# Reading a minibinder interface, replacement by replacement

The target is 2-amino-4-hydroxy-6-hydroxymethyldihydropteridine pyrophosphokinase from Bacteroidales.

Target sequence: MAIVYLSLGSNLGDRHSLLSAALEMLQTRVGRLLTLSRFYETEPWGFESPHPFLNAVVALRSELKPQDILHITQAIERELGRTQKSNGGVYHDRPIDIDILLHSVYPKVQSPELELPHPQMWQRDFVRMPLSDVAPWLHPEAPTPNL

Starting binder sequence: SKARVLANLKPVVKAFSAKNDKEYNKILDEWIKKVKNKKLRALVKKIRAEGEIEYLPRYPIKLFELIMEDL

This is the structural model for those sequences.
Amino acid sequence: MAIVYLSLGSNLGDRHSLLSAALEMLQTRVGRLLTLSRFYETEPWGFESPHPFLNAVVALRSELKPQDILHITQAIERELGRTQKSNGGVYHDRPIDIDILLHSVYPKVQSPELELPHPQMWQRDFVRMPLSDVAPWLHPEAPTPNL
Amino acid sequence: SKARVLANLKPVVKAFSAKNDKEYNKILDEWIKKVKNKKLRALVKKIRAEGEIEYLPRYPIKLFELIMEDL
Repeated sequence: MAIVYLSLGSNLGDRHSLLSAALEMLQTRVGRLLTLSRFYETEPWGFESPHPFLNAVVALRSELKPQDILHITQAIERELGRTQKSNGGVYHDRPIDIDILLHSVYPKVQSPELELPHPQMWQRDFVRMPLSDVAPWLHPEAPTPNL
Repeated sequence: SKARVLANLKPVVKAFSAKNDKEYNKILDEWIKKVKNKKLRALVKKIRAEGEIEYLPRYPIKLFELIMEDL
């Protein structure tokens, strides 16, 4: 059994409903919800959008390998994106983004489609702040407990 | 049911998104009125009695356990 940390974000449509659906799908398909950070409202990064993001980190208990989790999270993003596009669509945005940050059993992954630990998890405030809510001991400046 | 799980996850996401105690407490008051699961309602009432958003992270595992009972 692994502890898996995922970053969640939404800036399109009914963000609360989409994030709720994503959490339910993650529980059903990836593993048991352990904890959830606060949601941080942030400005769009790298593009213009009329809506700010809601970002959080969730911790799950899972038996799945990182690549299997990636397949599932990509399917969730497509399912929730397709639903929002059918509701009249908003140009250029994705309604839900899910990134894998860490996997306790496979702590280092290096492949074309997946890098763990996520290379930007401590550099982007919309990841760093919610990650600190759920796993402050993982911060580079913190004492290192047993994982 | 899935519909009941989603109905209880949405106020969780809203409460974890709240910017201040007033918004947070309003969300909890509205949620309490709609919660059908007696154990979940009792937990949300306990959280509401504390009334401070900074205490929200103290209950995540128990909260999810009660919400997911409806799956």

Every structure and effect reported here comes from computational prediction, and none is measured.

## 1. L9K

Q: Binder L9, in helix 1, packs against target S20 and E24, with a backbone hydrogen bond to S20. Claim: L9K is predicted to bind better than the parent sequence, meaning the best design so far. Agree or disagree?

A: Disagree; predicted binding is far worse, and no reliable complex emerges. Although lysine could pair with E24, this position probably needs a nonpolar side chain against the target helix.

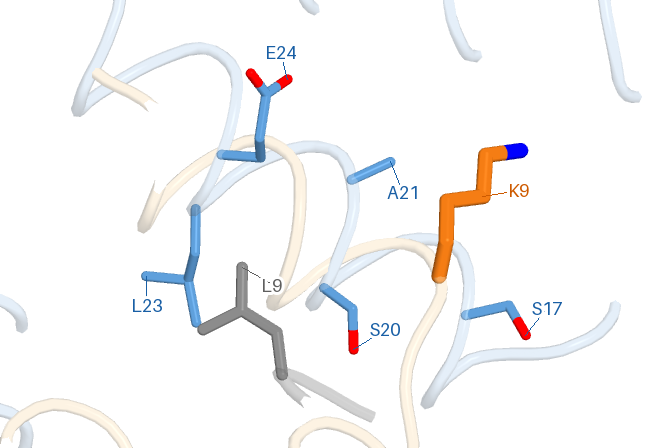
L9K overlaid on the parent's pose near target S20, L23 and E24, with the old side chain gray, the new one orange and target residues blue. The close-ups each come from a single predicted structure, whose polar contacts are dashed; the text follows the consensus of the predictions, so the two can differ.

## 2. V13A

Q: Binder V13, one turn along helix 1, nestles among target H16, L19, S20 and F39. Is V13A predicted to hold onto the target as well as before?

A: No, far less well, and its placement is uncertain. Alanine likely leaves a gap in this largely nonpolar pocket.

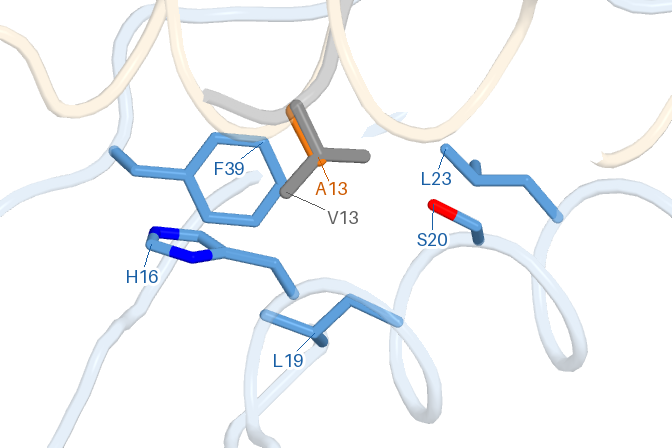
V13A overlaid on the parent's pose, with target H16, L19, S20 and F39.

## 3. V13P

Q: Is there any predicted binding benefit from V13P, which puts proline into that same pocket?

A: None. It is a large liability, with no dependable binding arrangement. Proline lacks valine's branched shape and a backbone NH, so it may both fit poorly and distort helix 1.

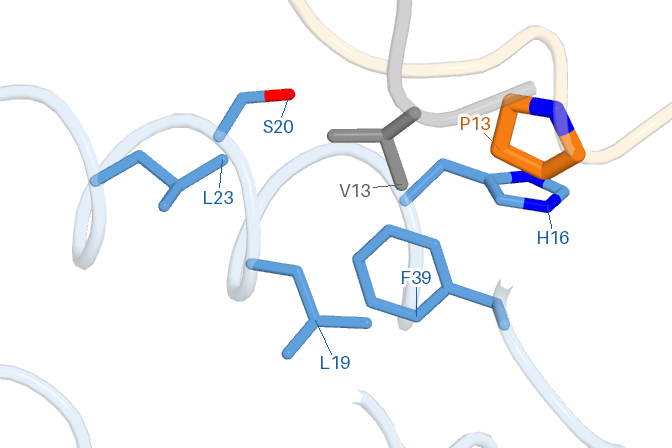
V13P overlaid on the parent's pose, with target H16, L19, S20 and F39.

## 4. F64H

Q: Binder F64, in helix 4, lies against target strand residues L33, T35 and L36. True or false: F64H is predicted to favor binding.

A: False; it is predicted to disfavor binding strongly, and the binder cannot be placed with confidence. Histidine keeps a flat ring, but its smaller size and polar nitrogens probably suit the leucines poorly.

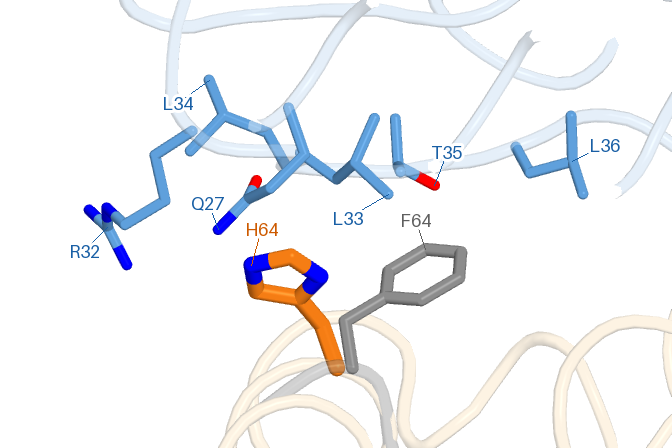
F64H overlaid on the parent's pose, with target L33, L34, T35 and L36.

## 5. F16L

Q: Binder F16, in helix 1, rests on target L36, S37, R38 and F39 and shares a backbone hydrogen bond with F39. How does F16L stack up against the parent sequence on predicted binding?

A: Ahead of it, so F16L is carried forward. Leucine keeps the hydrogen bond and all the packing except with S37, while binder L9 loses its hydrogen bond to target S20. The contacts do not explain the gain, though a smaller side chain may settle more easily against this loop.

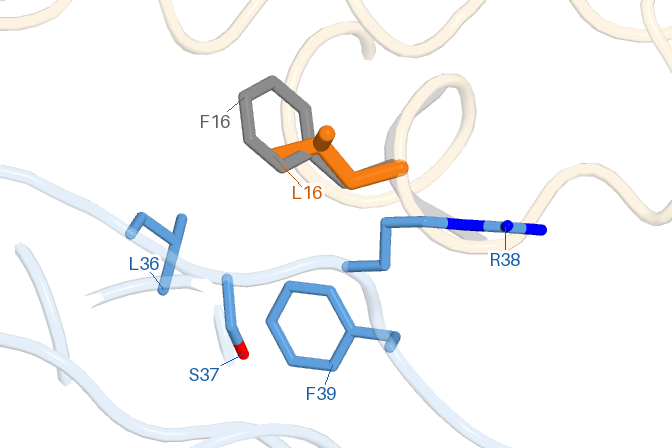
F16L beside target L36, S37, R38 and F39.

## 6. L9V

Q: Binder L9 still packs against target S20 and E24. Say whether L9V is predicted to hurt or help binding.

A: It hurts. Valine touches target S20 and L23 but not E24, and binder K2 also loses its packing on E24. Together with L9K, this suggests the position needs leucine's reach as well as its nonpolar character.

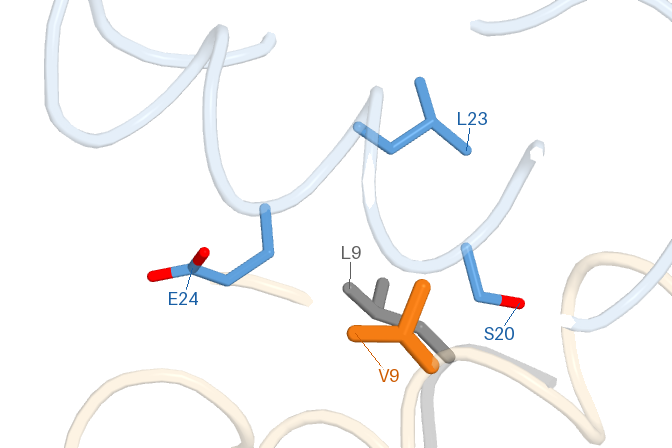
L9V beside target S20, L23 and E24.

## 7. F64V

Q: Binder F64 spans target L33, T35 and L36. Claim: F64V is predicted to be a better binder than the parent sequence. Agree or disagree?

A: Disagree; predicted binding is worse. Valine reaches only L33. It is nonpolar, unlike the histidine tried earlier, but seems too small to cover this surface.

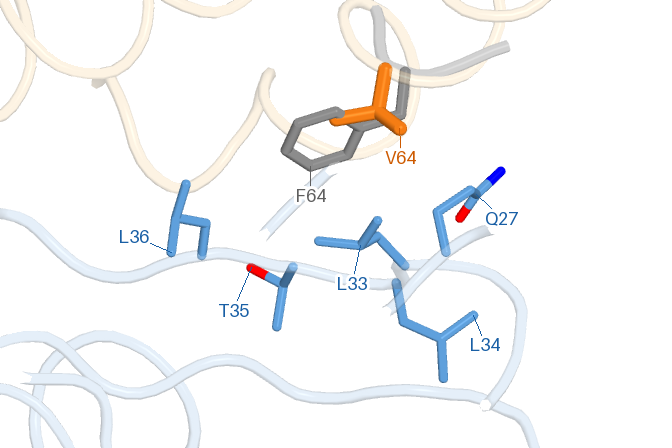
F64V beside target L33, L34, T35 and L36.

## 8. K10S

Q: Binder K10, in helix 1, forms a salt bridge with target D14, packs against H16 and hydrogen bonds to S17, while a backbone hydrogen bond links it to S20. Does K10S hold on as well in the prediction?

A: No, it holds on less well. Only the bond to S20 survives. Serine is probably too short to reach the start of the target helix, though this variant cannot tell us which lost contact matters most.

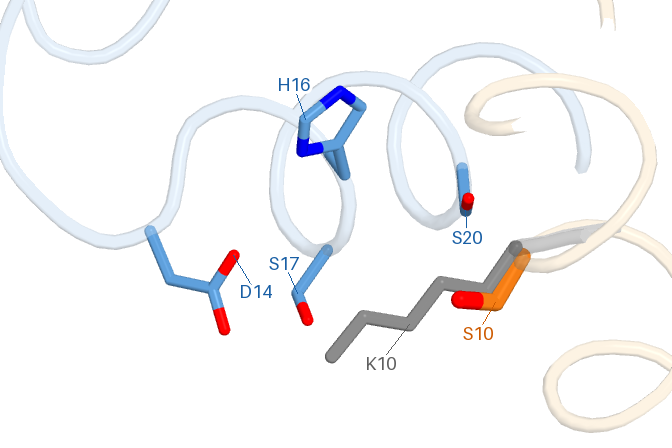
K10S with target D14, H16, S17 and S20.

## 9. A18F

Q: Binder A18, in the loop after helix 1, only grazes target R38. Is any binding benefit predicted from A18F?

A: None. It is a severe liability, leaving no trustworthy model of the complex. An aromatic ring can stack on arginine, but here it may crowd the target or disturb the binder's own loop.

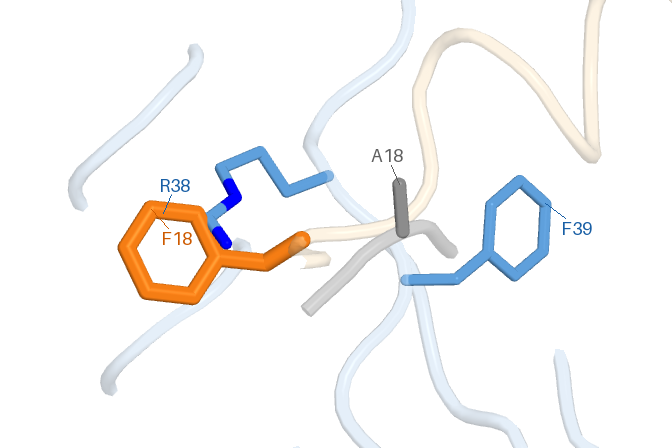
A18F overlaid on the parent's pose, near target R38 and F39.

## 10. L16Q

Q: Binder L16 packs against target L36, R38 and F39 and shares a backbone hydrogen bond with F39. True or false: relative to the parent sequence, L16Q is predicted to favor binding.

A: False; predicted binding is about unchanged, and leucine stays. Glutamine keeps both interactions with F39 and hydrogen bonds to the backbone of L36 and S37, while binder L9 gains contact with target L23. The new polar bonds plausibly offset the lost packing.

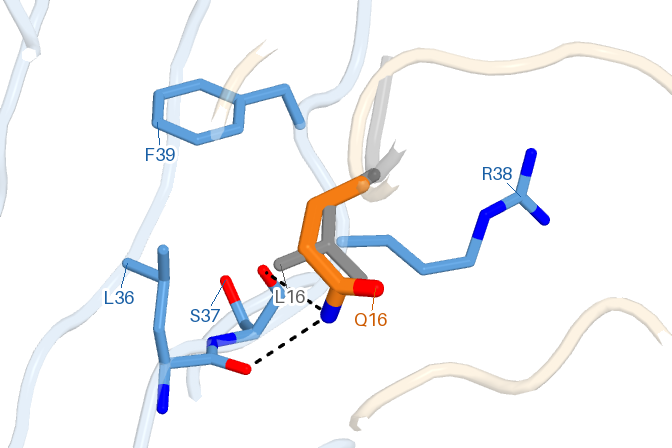
L16Q beside target L36, S37, R38 and F39.

## 11. L6A

Q: Binder L6, in helix 1, leans on target E24. How does L6A compare with the parent sequence on predicted binding?

A: Far behind it. Alanine merely brushes target S20, although binder L9 picks up target L23. Leucine probably covers the nonpolar stem of E24 and may help seat helix 1, so a modest-looking contact can matter greatly.

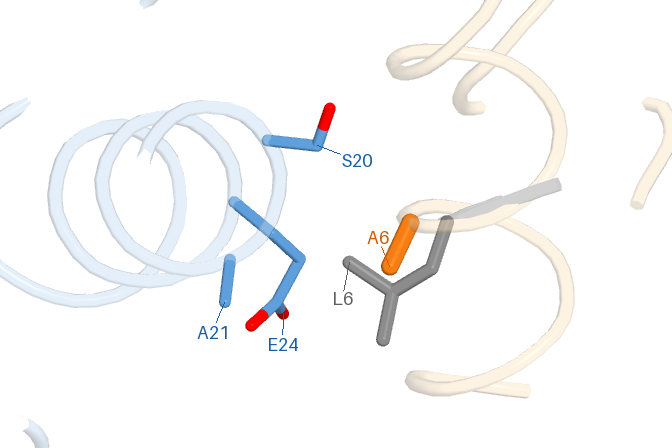
L6A with target S20, A21 and E24.

## 12. L6F

Q: L6F puts an aromatic ring in place of the binder leucine that touches target E24. Does the prediction say it hurts or helps binding?

A: It hurts. The ring lies on target S17, S20 and A21 instead of E24. Binder L9 trades target S20 for L23, and binder K10 stops packing on target H16. New contacts from binder S17 to target H16 and binder F64 to target L34 do not compensate. With alanine also behind, leucine's intermediate size seems the best fit of the three.

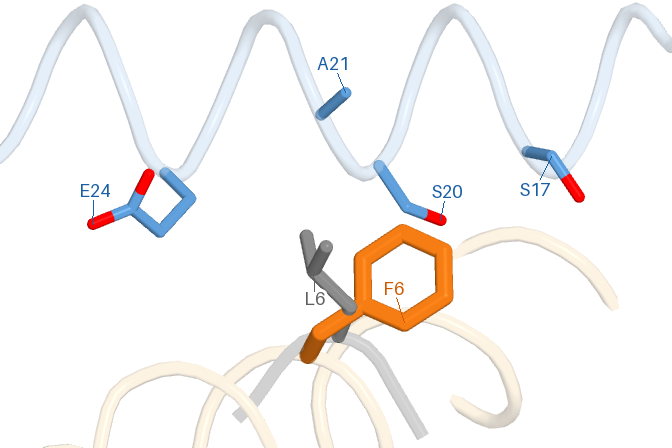
L6F beside target S17, S20, A21 and E24.

## 13. V13I

Q: Binder V13 sits among target H16, L19, S20 and F39. Claim: V13I, just one carbon larger, is predicted to bind better. Agree or disagree?

A: Disagree; predicted binding is far worse. Isoleucine keeps those contacts and adds target L23, so the contacts alone do not explain the drop. Given the alanine and proline results, the pocket probably demands a close match to valine's shape.

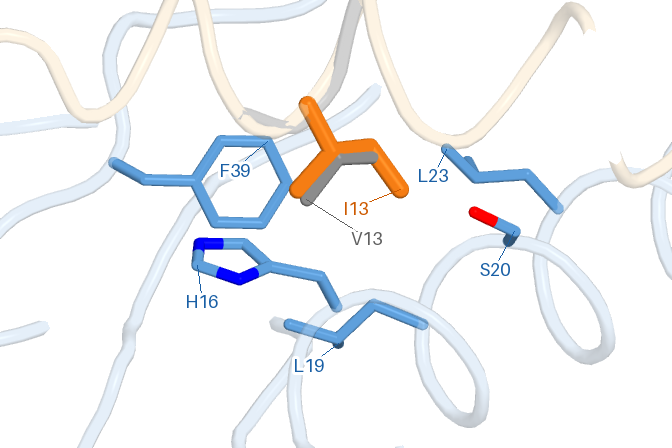
V13I among target H16, L19, S20, L23 and F39.

## 14. P60S

Q: Binder P60, in helix 4, packs against target L34 and T35. Is P60S predicted to hold onto the target as well as before?

A: Yes, and far better, so P60S joins F16L in the parent sequence. Serine keeps T35, gives up L34 and hydrogen bonds to the backbone of target L36. Binder L16 gains packing on target S37, and binder F64 on target L34. The likely benefit is a polar partner for the strand's backbone, and removing proline may also relax helix 4.

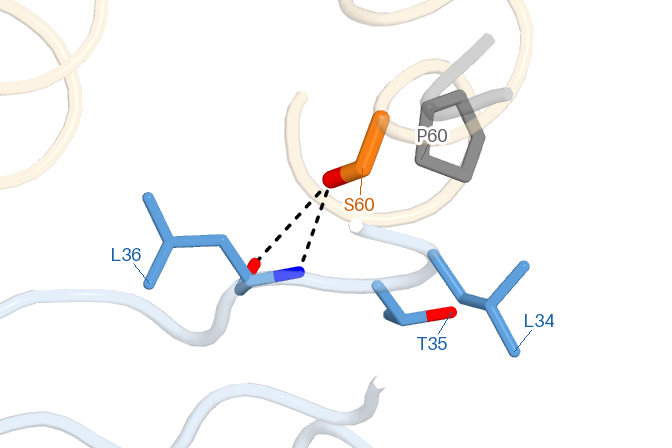
P60S beside target L34, T35 and L36.

## 15. K14M

Q: Binder K14, in helix 1, lies against target H16. Any predicted binding benefit from K14M?

A: No benefit, no harm, and lysine stays. Methionine rests on H16 too, suggesting that this contact relies on a long side chain more than on charge.

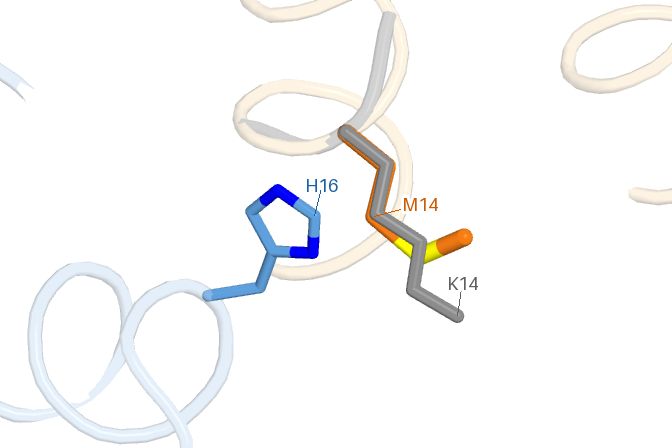
K14M beside target H16.

## 16. K10H

Q: Binder K10 has a salt bridge to target D14, packing on H16 and S17, a hydrogen bond to S17 and a backbone hydrogen bond with S20. True or false: K10H is predicted to favor binding.

A: False; predicted binding is roughly level, and lysine stays. Histidine retains the interactions with H16 and S17 but loses those with D14 and S20. Since serine loses H16 and S17 and falls behind, those contacts probably matter more than the salt bridge.

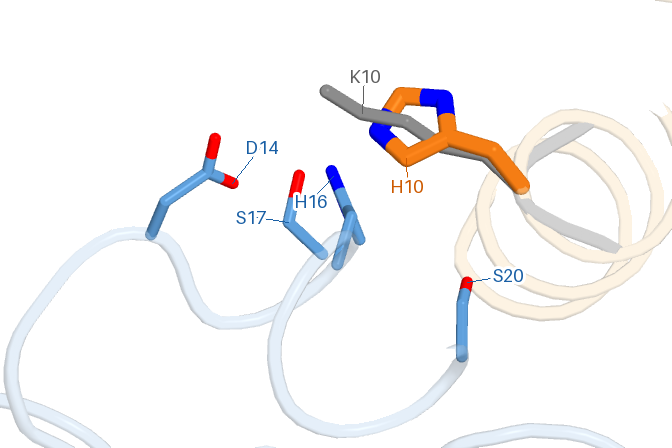
K10H with target D14, H16, S17 and S20.

## What this target wants from a binder

The best design is F16L/P60S, with a confidently modelled interface and far better predicted binding than the starting binder.

Final binder sequence: SKARVLANLKPVVKALSAKNDKEYNKILDEWIKKVKNKKLRALVKKIRAEGEIEYLPRYSIKLFELIMEDL

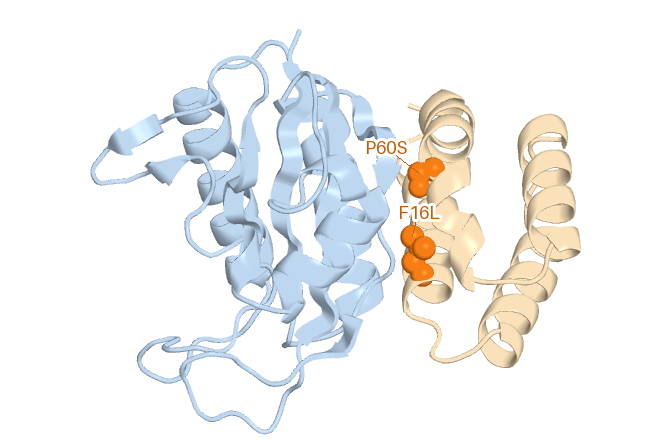
The final complex, with the target pale blue, the binder pale orange and the F16L/P60S side chains as orange spheres.

Along binder helix 1, the predictions favor closely fitted nonpolar side chains: L6 against target E24, L9 against target S20, L23 and E24, and V13 against target H16, L19 and F39. Binder position 10 does well with lysine or histidine, both able to reach target H16 and hydrogen bond to S17. Position 14 accepts lysine or methionine. Position 16 favors leucine over phenylalanine and tolerates glutamine, all three keeping the backbone bond to target F39.

Along binder helix 4, the predictions favor serine at position 60, bonded to the backbone of target L36, and a large nonpolar ring at position 64, covering target L33, L34 and L36.

They disfavor shrinking binder positions 6, 9, 10, 13 or 64, enlarging 6, 13 or 18, and placing lysine at 9, proline at 13 or histidine at 64. In these models, matching the target's shape and backbone counts for more than simply touching more of it.